Q: The target is a MerR family transcriptional regulator from Alteromonadaceae.

Target sequence: MANTKTPFTISDLAKEFSISTRSIRFYEDQGLIQPLRVGTKRLYSKHDKLRLKLTLRGKRLGFSLTEIKELFDLYDAKLTNTDEVFDLIDNIKLKKQSLLQQLEDIQVVLMELKSAERRCNDALNDLSNKH

Starting minibinder: QSLIDEIIELLKKAKSLKEAIFVIMLLALANPDMDEKQKKKVISIIKKLPLSEDEKEELIELVKDFFEDD

Computed backbone of the complex, before any changes:
Amino acid sequence: MANTKTPFTISDLAKEFSISTRSIRFYEDQGLIQPLRVGTKRLYSKHDKLRLKLTLRGKRLGFSLTEIKELFDLYDAKLTNTDEVFDLIDNIKLKKQSLLQQLEDIQVVLMELKSAERRCNDALNDLSNKH
Amino acid sequence: QSLIDEIIELLKKAKSLKEAIFVIMLLALANPDMDEKQKKKVISIIKKLPLSEDEKEELIELVKDFFEDD
């Protein structure tokens, strides 16, 4: 970290990876890259470029941004037990399964609300017609 | 011993494409300037994984992409 050069601007990275500058700022906000801020400018190191590359390739290969960030965080914590890497993958899979169940539950509730909304609209129409 | 050597040994244990990709990403973080000898070793390991030929080809292209110094 201490002697990281920042040869790249946001425009340099956007052109190299064919993505918008908005996308690069989004990945920074998600904690996937951390440029050096000097005044109003963001200066991206070779390390930041690598992490952006890994983020884009990981997304293309089906990894979520959460999974990629957890890998980066594991490495930044000075990983000393490589067996944790596969445990991380398993834990992310379990969390994904839990979130998919929550989405299904939300979809059921939404269907119930749509049905209730329809019943209310029918009742209002009936009142309109009856005086 | 060497974290890089431990990561390379972990790749041998990968049982799915996703696990192999994750280990290769970890290797890229730990050794972004991997030399040609190490690249050949990683590719040799990939060829022996219990994966389809299409999956192995994808992993080999990933190694070439990640360890190219642009």

A: All structures and binding effects here are computed rather than measured, so they may be mistaken.

Q: The first round makes the binder substitutions L10F and F66M. L10, in helix 1, rests against target T82, V85 and F86, and F66, in helix 4, against target L54 and R57. Does the variant bind more tightly than the start?

A: No, predicted binding is weaker. F10 meets target F86 and I89, while M66 keeps the old partners. Binder E19 loses target F86, perhaps displaced by the new ring. The start remains the reference, the design each round builds on until a variant beats it.

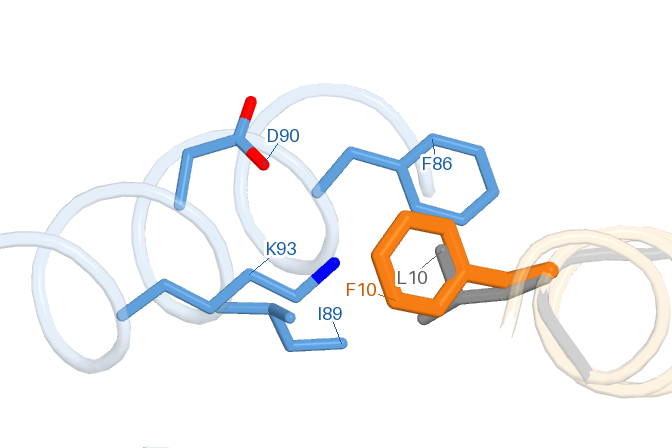
L10F is shown near target F86 and I89, with the old side chain gray, the new one orange and target residues blue. Each close-up shows one of several predicted models, with close polar atoms joined by dashes; some don't hold up in repeat predictions, and the text doesn't count them.

Q: Next come K18F, A28V, D33N and D65Q. Binder K18, D33 and D65 form salt bridges with target E67, K46 and R57 respectively, and A28 touches target L54. Is this a better or a worse binder?

A: A far worse one in the prediction, with no reliable placement on the target. Removing three charge pairs at once is a plausible cause, though no single substitution can be blamed.

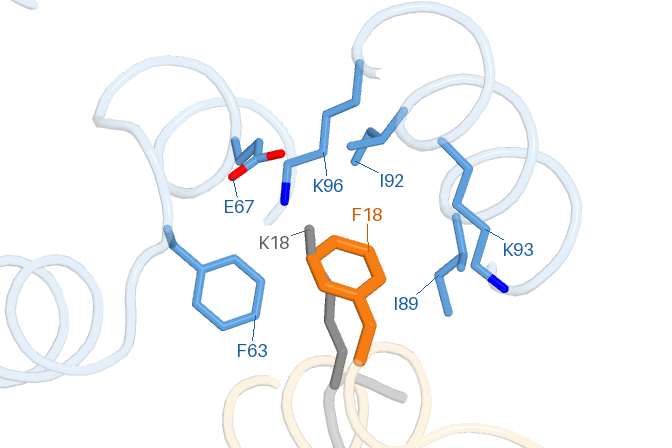
K18F is shown with target F63 and E67.

Q: Are L10Y and A14G favorable for binding? L10 lies on target T82, V85 and F86, and A14, in the following loop, grazes that same F86.

A: No, they are predicted to be strongly unfavorable, and the binder's position becomes uncertain. Tyrosine may fit this largely nonpolar patch poorly, and glycine may loosen the loop.

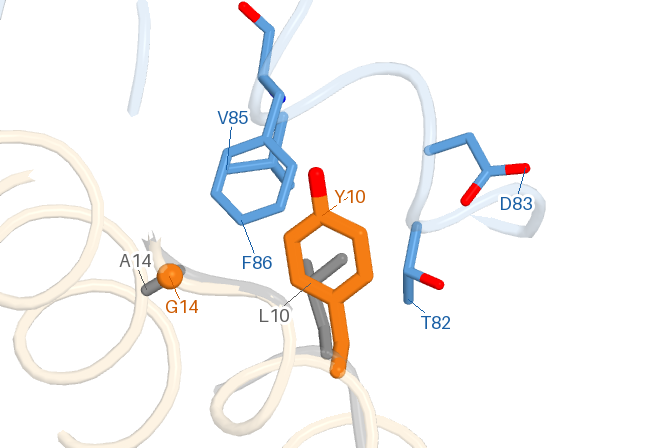
L10Y and A14G appear beside target T82, V85 and F86.

Q: In binder helix 2, L26 contacts target L71, Y75 and L79, A28 meets target L54, and L29 sits among target R51, L54, F72 and Y75. Loop residue D33 pairs with target K46. Do L26K, A28I, L29F and D33S undermine the reference?

A: Yes, severely, according to the model, which finds no dependable arrangement. A new charge and two larger side chains probably disrupt a closely fitted hydrophobic face.

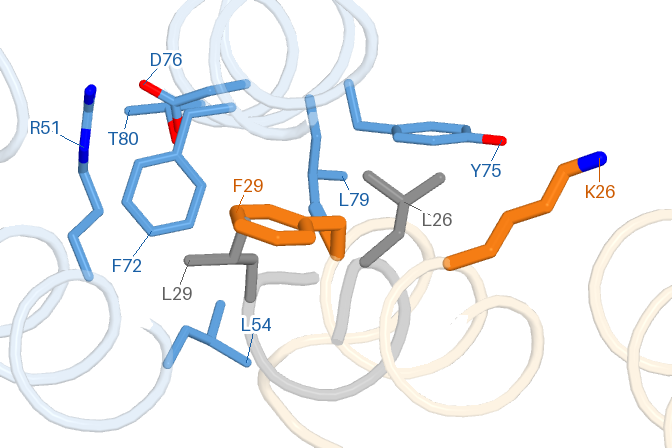
L29F and L26K are shown among target L54, F72, Y75 and L79.

Q: How do E19K, V23Y, D33N and F66R alter the interaction? In helix 2, E19 touches target F86 and I89 near the like-charged D90, and V23 also touches F86. D33 pairs with target K46, and F66 covers target L54 and R57.

A: The predicted interaction is greatly diminished, and the binder shifts. K19 lies against target K96, trading one like-charge pairing for another. Y23 and R66 hold no stable contact, and N33 only brushes target Y75. Lost packing and a lost salt bridge may both contribute.

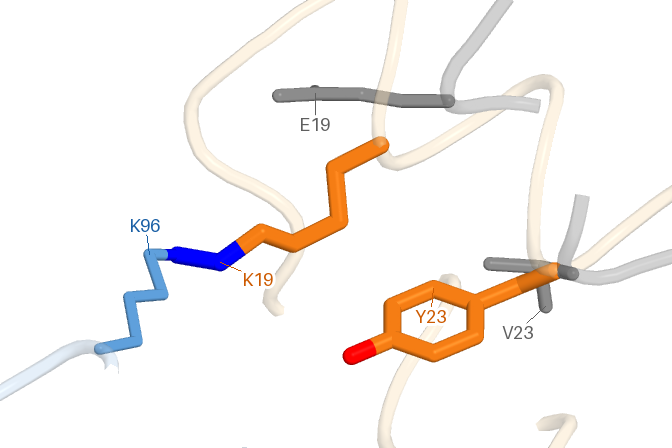
E19K and V23Y are shown with target K96.

Q: Binder I7 grazes target T82, I21 in helix 2 lies on target L61 and F63, E58 in helix 4 also meets that L61, and D69 has no steady partner. Do I7E, I21L, E58Y and D69N tighten binding?

A: No, binding is expected to be much weaker, and no trustworthy complex emerges. Reshaping two side chains around target L61 may spoil the fit, or a charge at position 7 may unsettle the binder's fold.

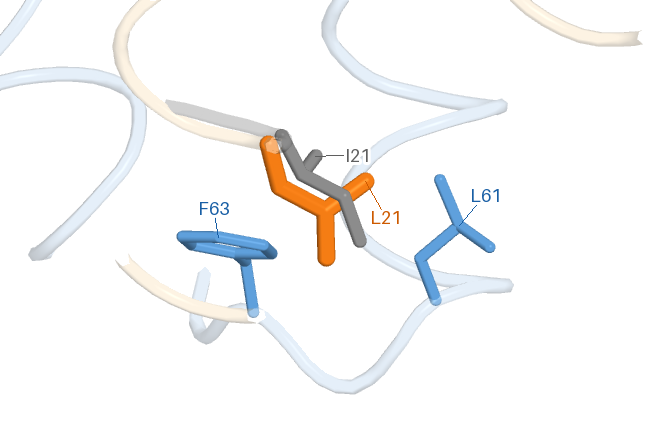
I21L appears next to target L61 and F63.

Q: Now take L10F, F22Y, M25W and P32Q. L10 contacts target T82, V85 and F86, and P32 skims target L50. In helix 2, F22 meets target F63, E67, V85 and I89, and M25 meets target L54, I68 and L71. Better or worse?

A: Much worse, as modelled, with no clear docking position. Enlarging three interface residues together could exceed the available room.

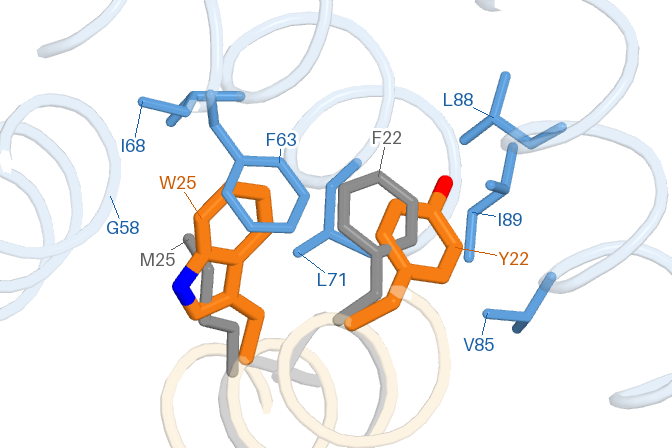
F22Y and M25W are shown with target F63, I68, L71 and I89.

Q: Is the set I7T, A14S, E19V and F22L favorable? I7 and A14 lightly touch target T82 and F86 respectively. E19 lies on target F86 and I89, and F22 spans target F63, E67, V85 and I89.

A: No, it is computed to be unfavorable. T7 and S14 have no lasting contacts, V19 keeps only target I89, and L22 keeps target F63 and I89. Thinner packing seems to outweigh any relief from removing the negative charge near target D90.

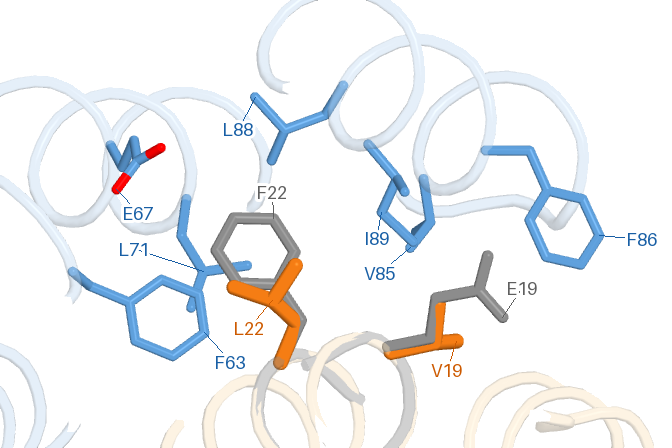
F22L and E19V appear with target F63, F86 and I89.

Q: Do F22V, M25Q, L29I and D65Q undercut what the reference does well? Binder F22, M25 and L29 line a surface that includes target F63, L71 and F72, while D65 pairs with target R57.

A: Yes, predicted binding falls sharply, and the placement is unreliable. Valine and isoleucine branch near the backbone and suit helices less well, while the glutamines remove a hydrophobic side chain and a charge. Any of these could matter.

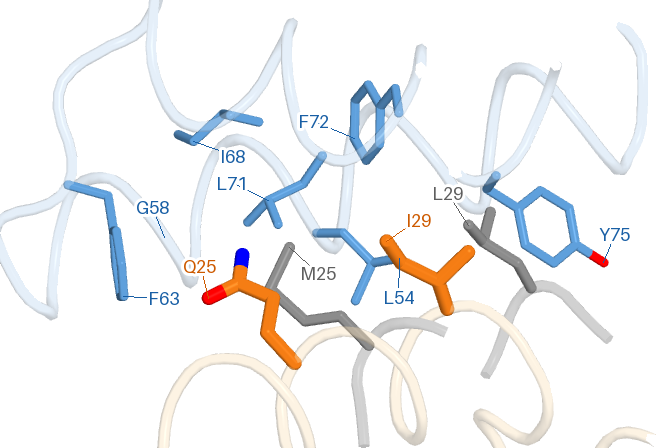
L29I and M25Q are shown among target L54, L71, F72 and Y75.

Q: M25 nestles against target L54, I68 and L71, while D69, in the binder's tail, has no regular partner. What do M25W and D69Y do to the interaction?

A: They greatly diminish it in the model, leaving no convincing pose. Tryptophan's double ring may be too large for this site, although D69Y cannot be ruled out.

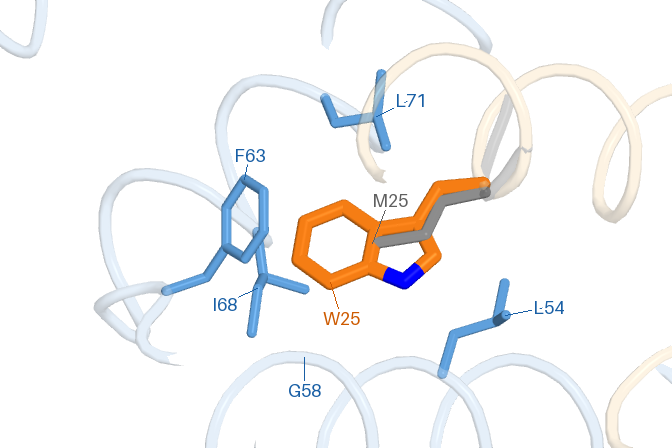
M25W is shown with target L54, G58, I68 and L71.

Q: K18V, E19I, I21V and F22N all fall early in helix 2. Between them, the old residues cover target L61, F63, V85, F86 and I89, and K18 pairs with target E67. Is binding tighter?

A: No, it is predicted to be far weaker, with the binding geometry unresolved. Shorter side chains probably leave target F63 poorly covered, and valine cannot form the salt bridge.

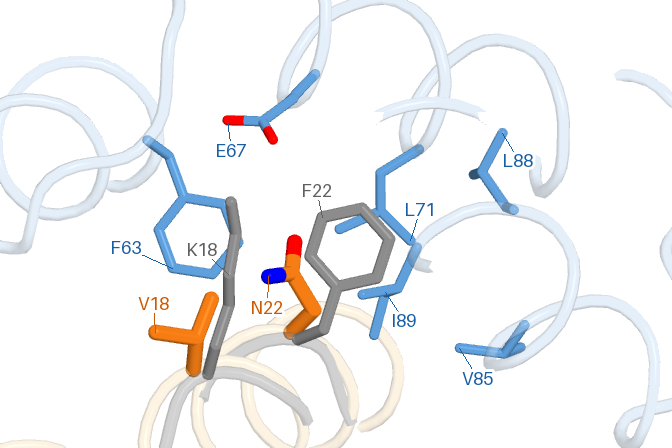
F22N and K18V appear beside target F63, E67 and I89.

Q: Binder D33 pairs with target K46. D65, in helix 4, pairs with target R57 and has a backbone hydrogen bond with target K53. Do D33N and D65F make a better or a worse binder?

A: A far worse one, by prediction. F65 keeps the hydrogen bond and leans on target K53 and R57, while N33 has no stable partner. Both salt bridges are gone, suggesting that packing cannot replace negative charge beside these basic residues.

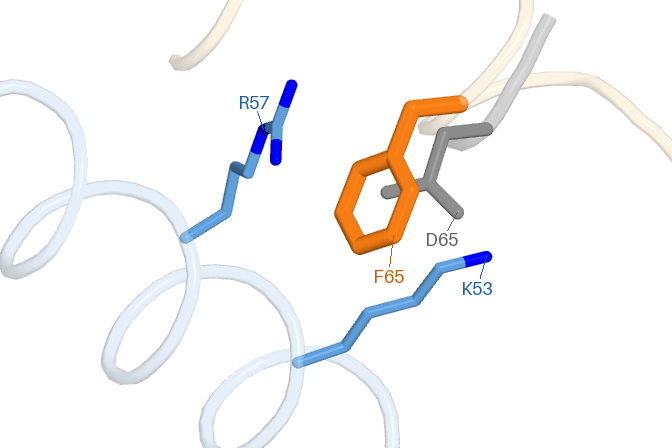
D65F is shown with target K53 and R57.

Q: Are F22K and D70N favorable? F22 touches target F63, E67, V85 and I89, and D70, at the binder's end, has no persistent contact.

A: No, the prediction is unfavorable. K22 still reaches target F63 and I89, presumably through its hydrocarbon stem, and binder E19 gains a salt bridge to target K93. However, binder M25 loses target I68 and binder L26 loses target Y75, so helix 2 may sit less snugly.

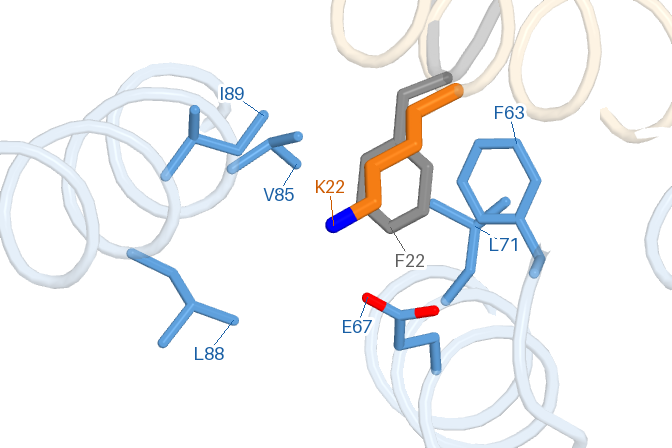
F22K appears among target F63, L71 and I89.

Q: Binder V23 touches target F86, M25 touches target L54, I68 and L71, A28 shares that L54, and D69 has no fixed partner. Do V23S, M25A, A28V and D69G undermine the reference?

A: Yes, badly, in the model, which cannot place the binder with confidence. Alanine at 25 likely leaves a hollow, and serine at 23 offers little to an aromatic neighbor.

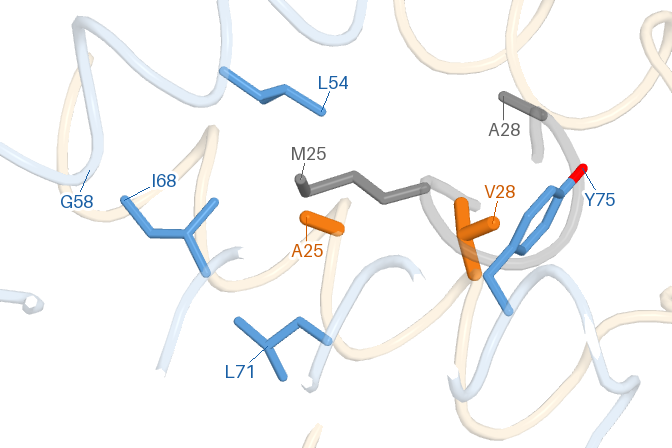
M25A and A28V are shown with target L54, I68 and L71.

Q: How do E6M and V23I change the interaction? E6, in helix 1, just reaches target T82, and V23 rests on target F86.

A: The computed interaction is diminished. M6 gains target N81, T82 and V85, but I23 has no steady contact, and binder E19 leaves target F86 and I89. The gain on helix 1 apparently fails to offset the losses on helix 2.

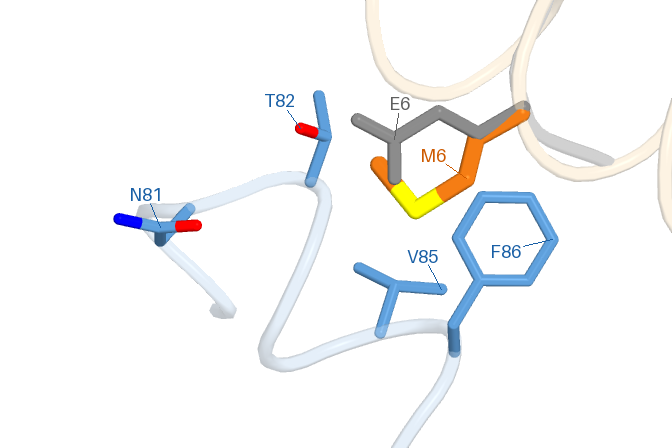
E6M appears beside target N81, T82 and V85.

Q: Consider L10Q, F22A, A30Q and E68K. L10 and F22 cover a patch including target F63, V85, F86 and I89, A30 meets target Y75, and E68 brushes target K53. Does this variant hold on more tightly?

A: No, its predicted hold is far weaker, and the binder moves. Q10 scarcely reaches target F86, A22 retains only target F63, Q30 stays on target Y75, and K68 has no steady partner. Reduced hydrophobic coverage is the likely cost.

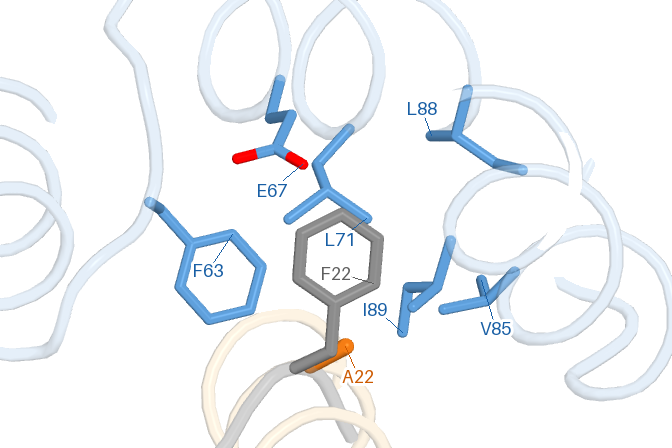
F22A is shown with target F63, V85 and I89.

Q: At the start of helix 2, L17 has no consistent target contact, while K18 lies on target F63 and pairs with target E67. Is the binder better or worse with L17F and K18R?

A: Better, in the prediction, and this becomes the reference. F17 lightly touches target L61, and R18 keeps both of lysine's partners. Arginine's broad charged group may suit the site, but the contacts change too little to explain the gain.

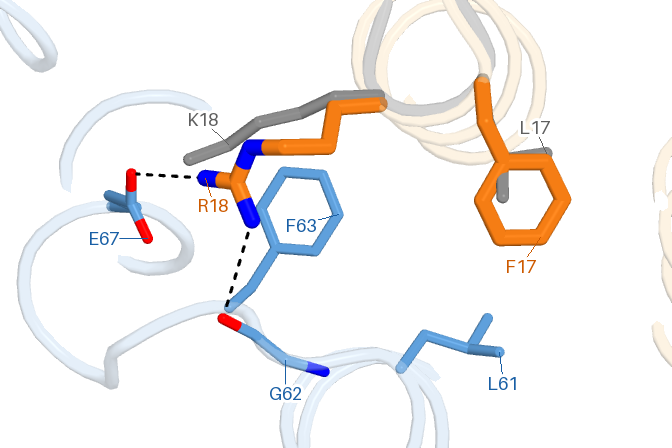
K18R and L17F appear with target L61, F63 and E67.

Q: In this reference, V23 sits on target F86 and D33 only grazes target K46. Is adding V23L and D33A favorable?

A: No, it is predicted to be unfavorable. Neither new residue keeps a stable contact, the binder shifts, and its M25 loses target I68. Like isoleucine and tyrosine at 23, leucine loses target F86, which hints that valine's size fits better.

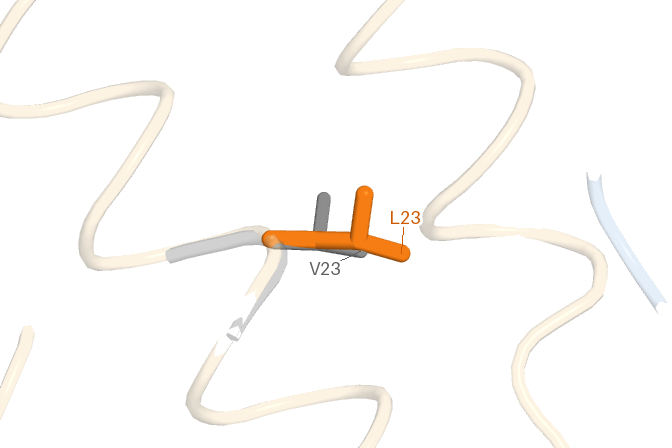
V23L is shown with no target residue near enough to be drawn.

Q: Binder E6 skims target T82, and F22 now contacts target F63, L71 and I89. M25 meets target L54, I68 and L71, and F66 meets target L54 and R57. Do E6K, F22K, M25F and F66V undermine the reference?

A: No, they are predicted to build on it, and all four are kept. K6 settles against target T82, and K22 retains phenylalanine's partners. F25 spans target L54, R57, G58 and L71, while V66 keeps only that L54. A single ring may fit at 25 where tryptophan does not, perhaps helped by the smaller V66. F22K also appears in a losing round, so its effect may depend on its neighbors, and no substitution earns the credit alone.

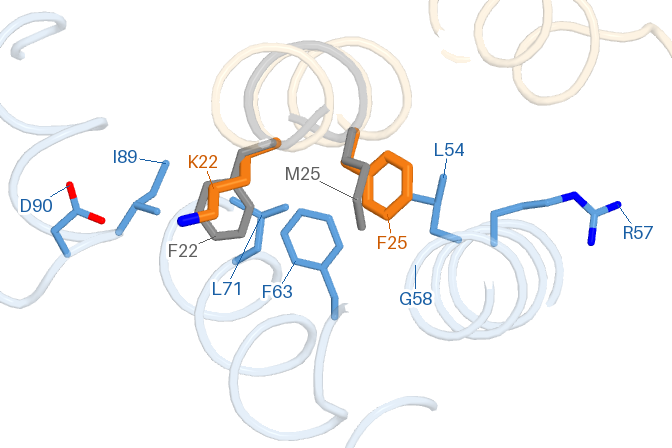
F22K and M25F are shown with target L54, R57, G58, F63, L71 and I89.

Q: Which design is best overall?

A: This latest reference, carrying E6K, L17F, K18R, F22K, M25F and F66V. It is predicted to be far better than the start, with a confidently modelled interface.

Final sequence: QSLIDKIIELLKKAKSFREAIKVIFLLALANPDMDEKQKKKVISIIKKLPLSEDEKEELIELVKDVFEDD

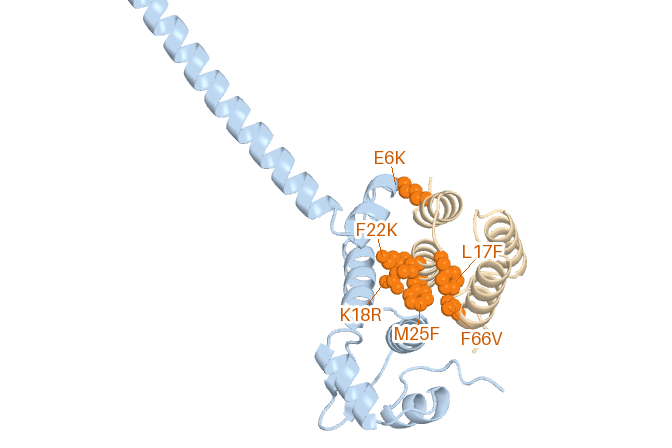
The whole final complex is shown with the target pale blue, the binder pale orange and side chains that differ from the start as orange spheres.

Q: What does this target want from a binder?

A: The predictions favor a mostly hydrophobic helix 2: I21 on target L61 and F63, phenylalanine at 25 between target L54 and L71, a small A28 beside that L54, and L26, L29 and A30 around target Y75. Position 22 can reach target F63 and I89 with phenylalanine or, in suitable company, lysine. On the flanks, binder L10 covers target F86, binder L62 covers target L61, and binder V66 covers target L54.

Around this core they favor complementary charges: a positive residue at 18 for target E67, and acidic residues at 33 for target K46 and at 65 for target K53 and R57.

They disfavor designs that remove those charges, replace L10 or V23, or put tryptophan, alanine or glutamine at 25 or a small side chain at 22. Because every round combines substitutions, each of these preferences remains an inference.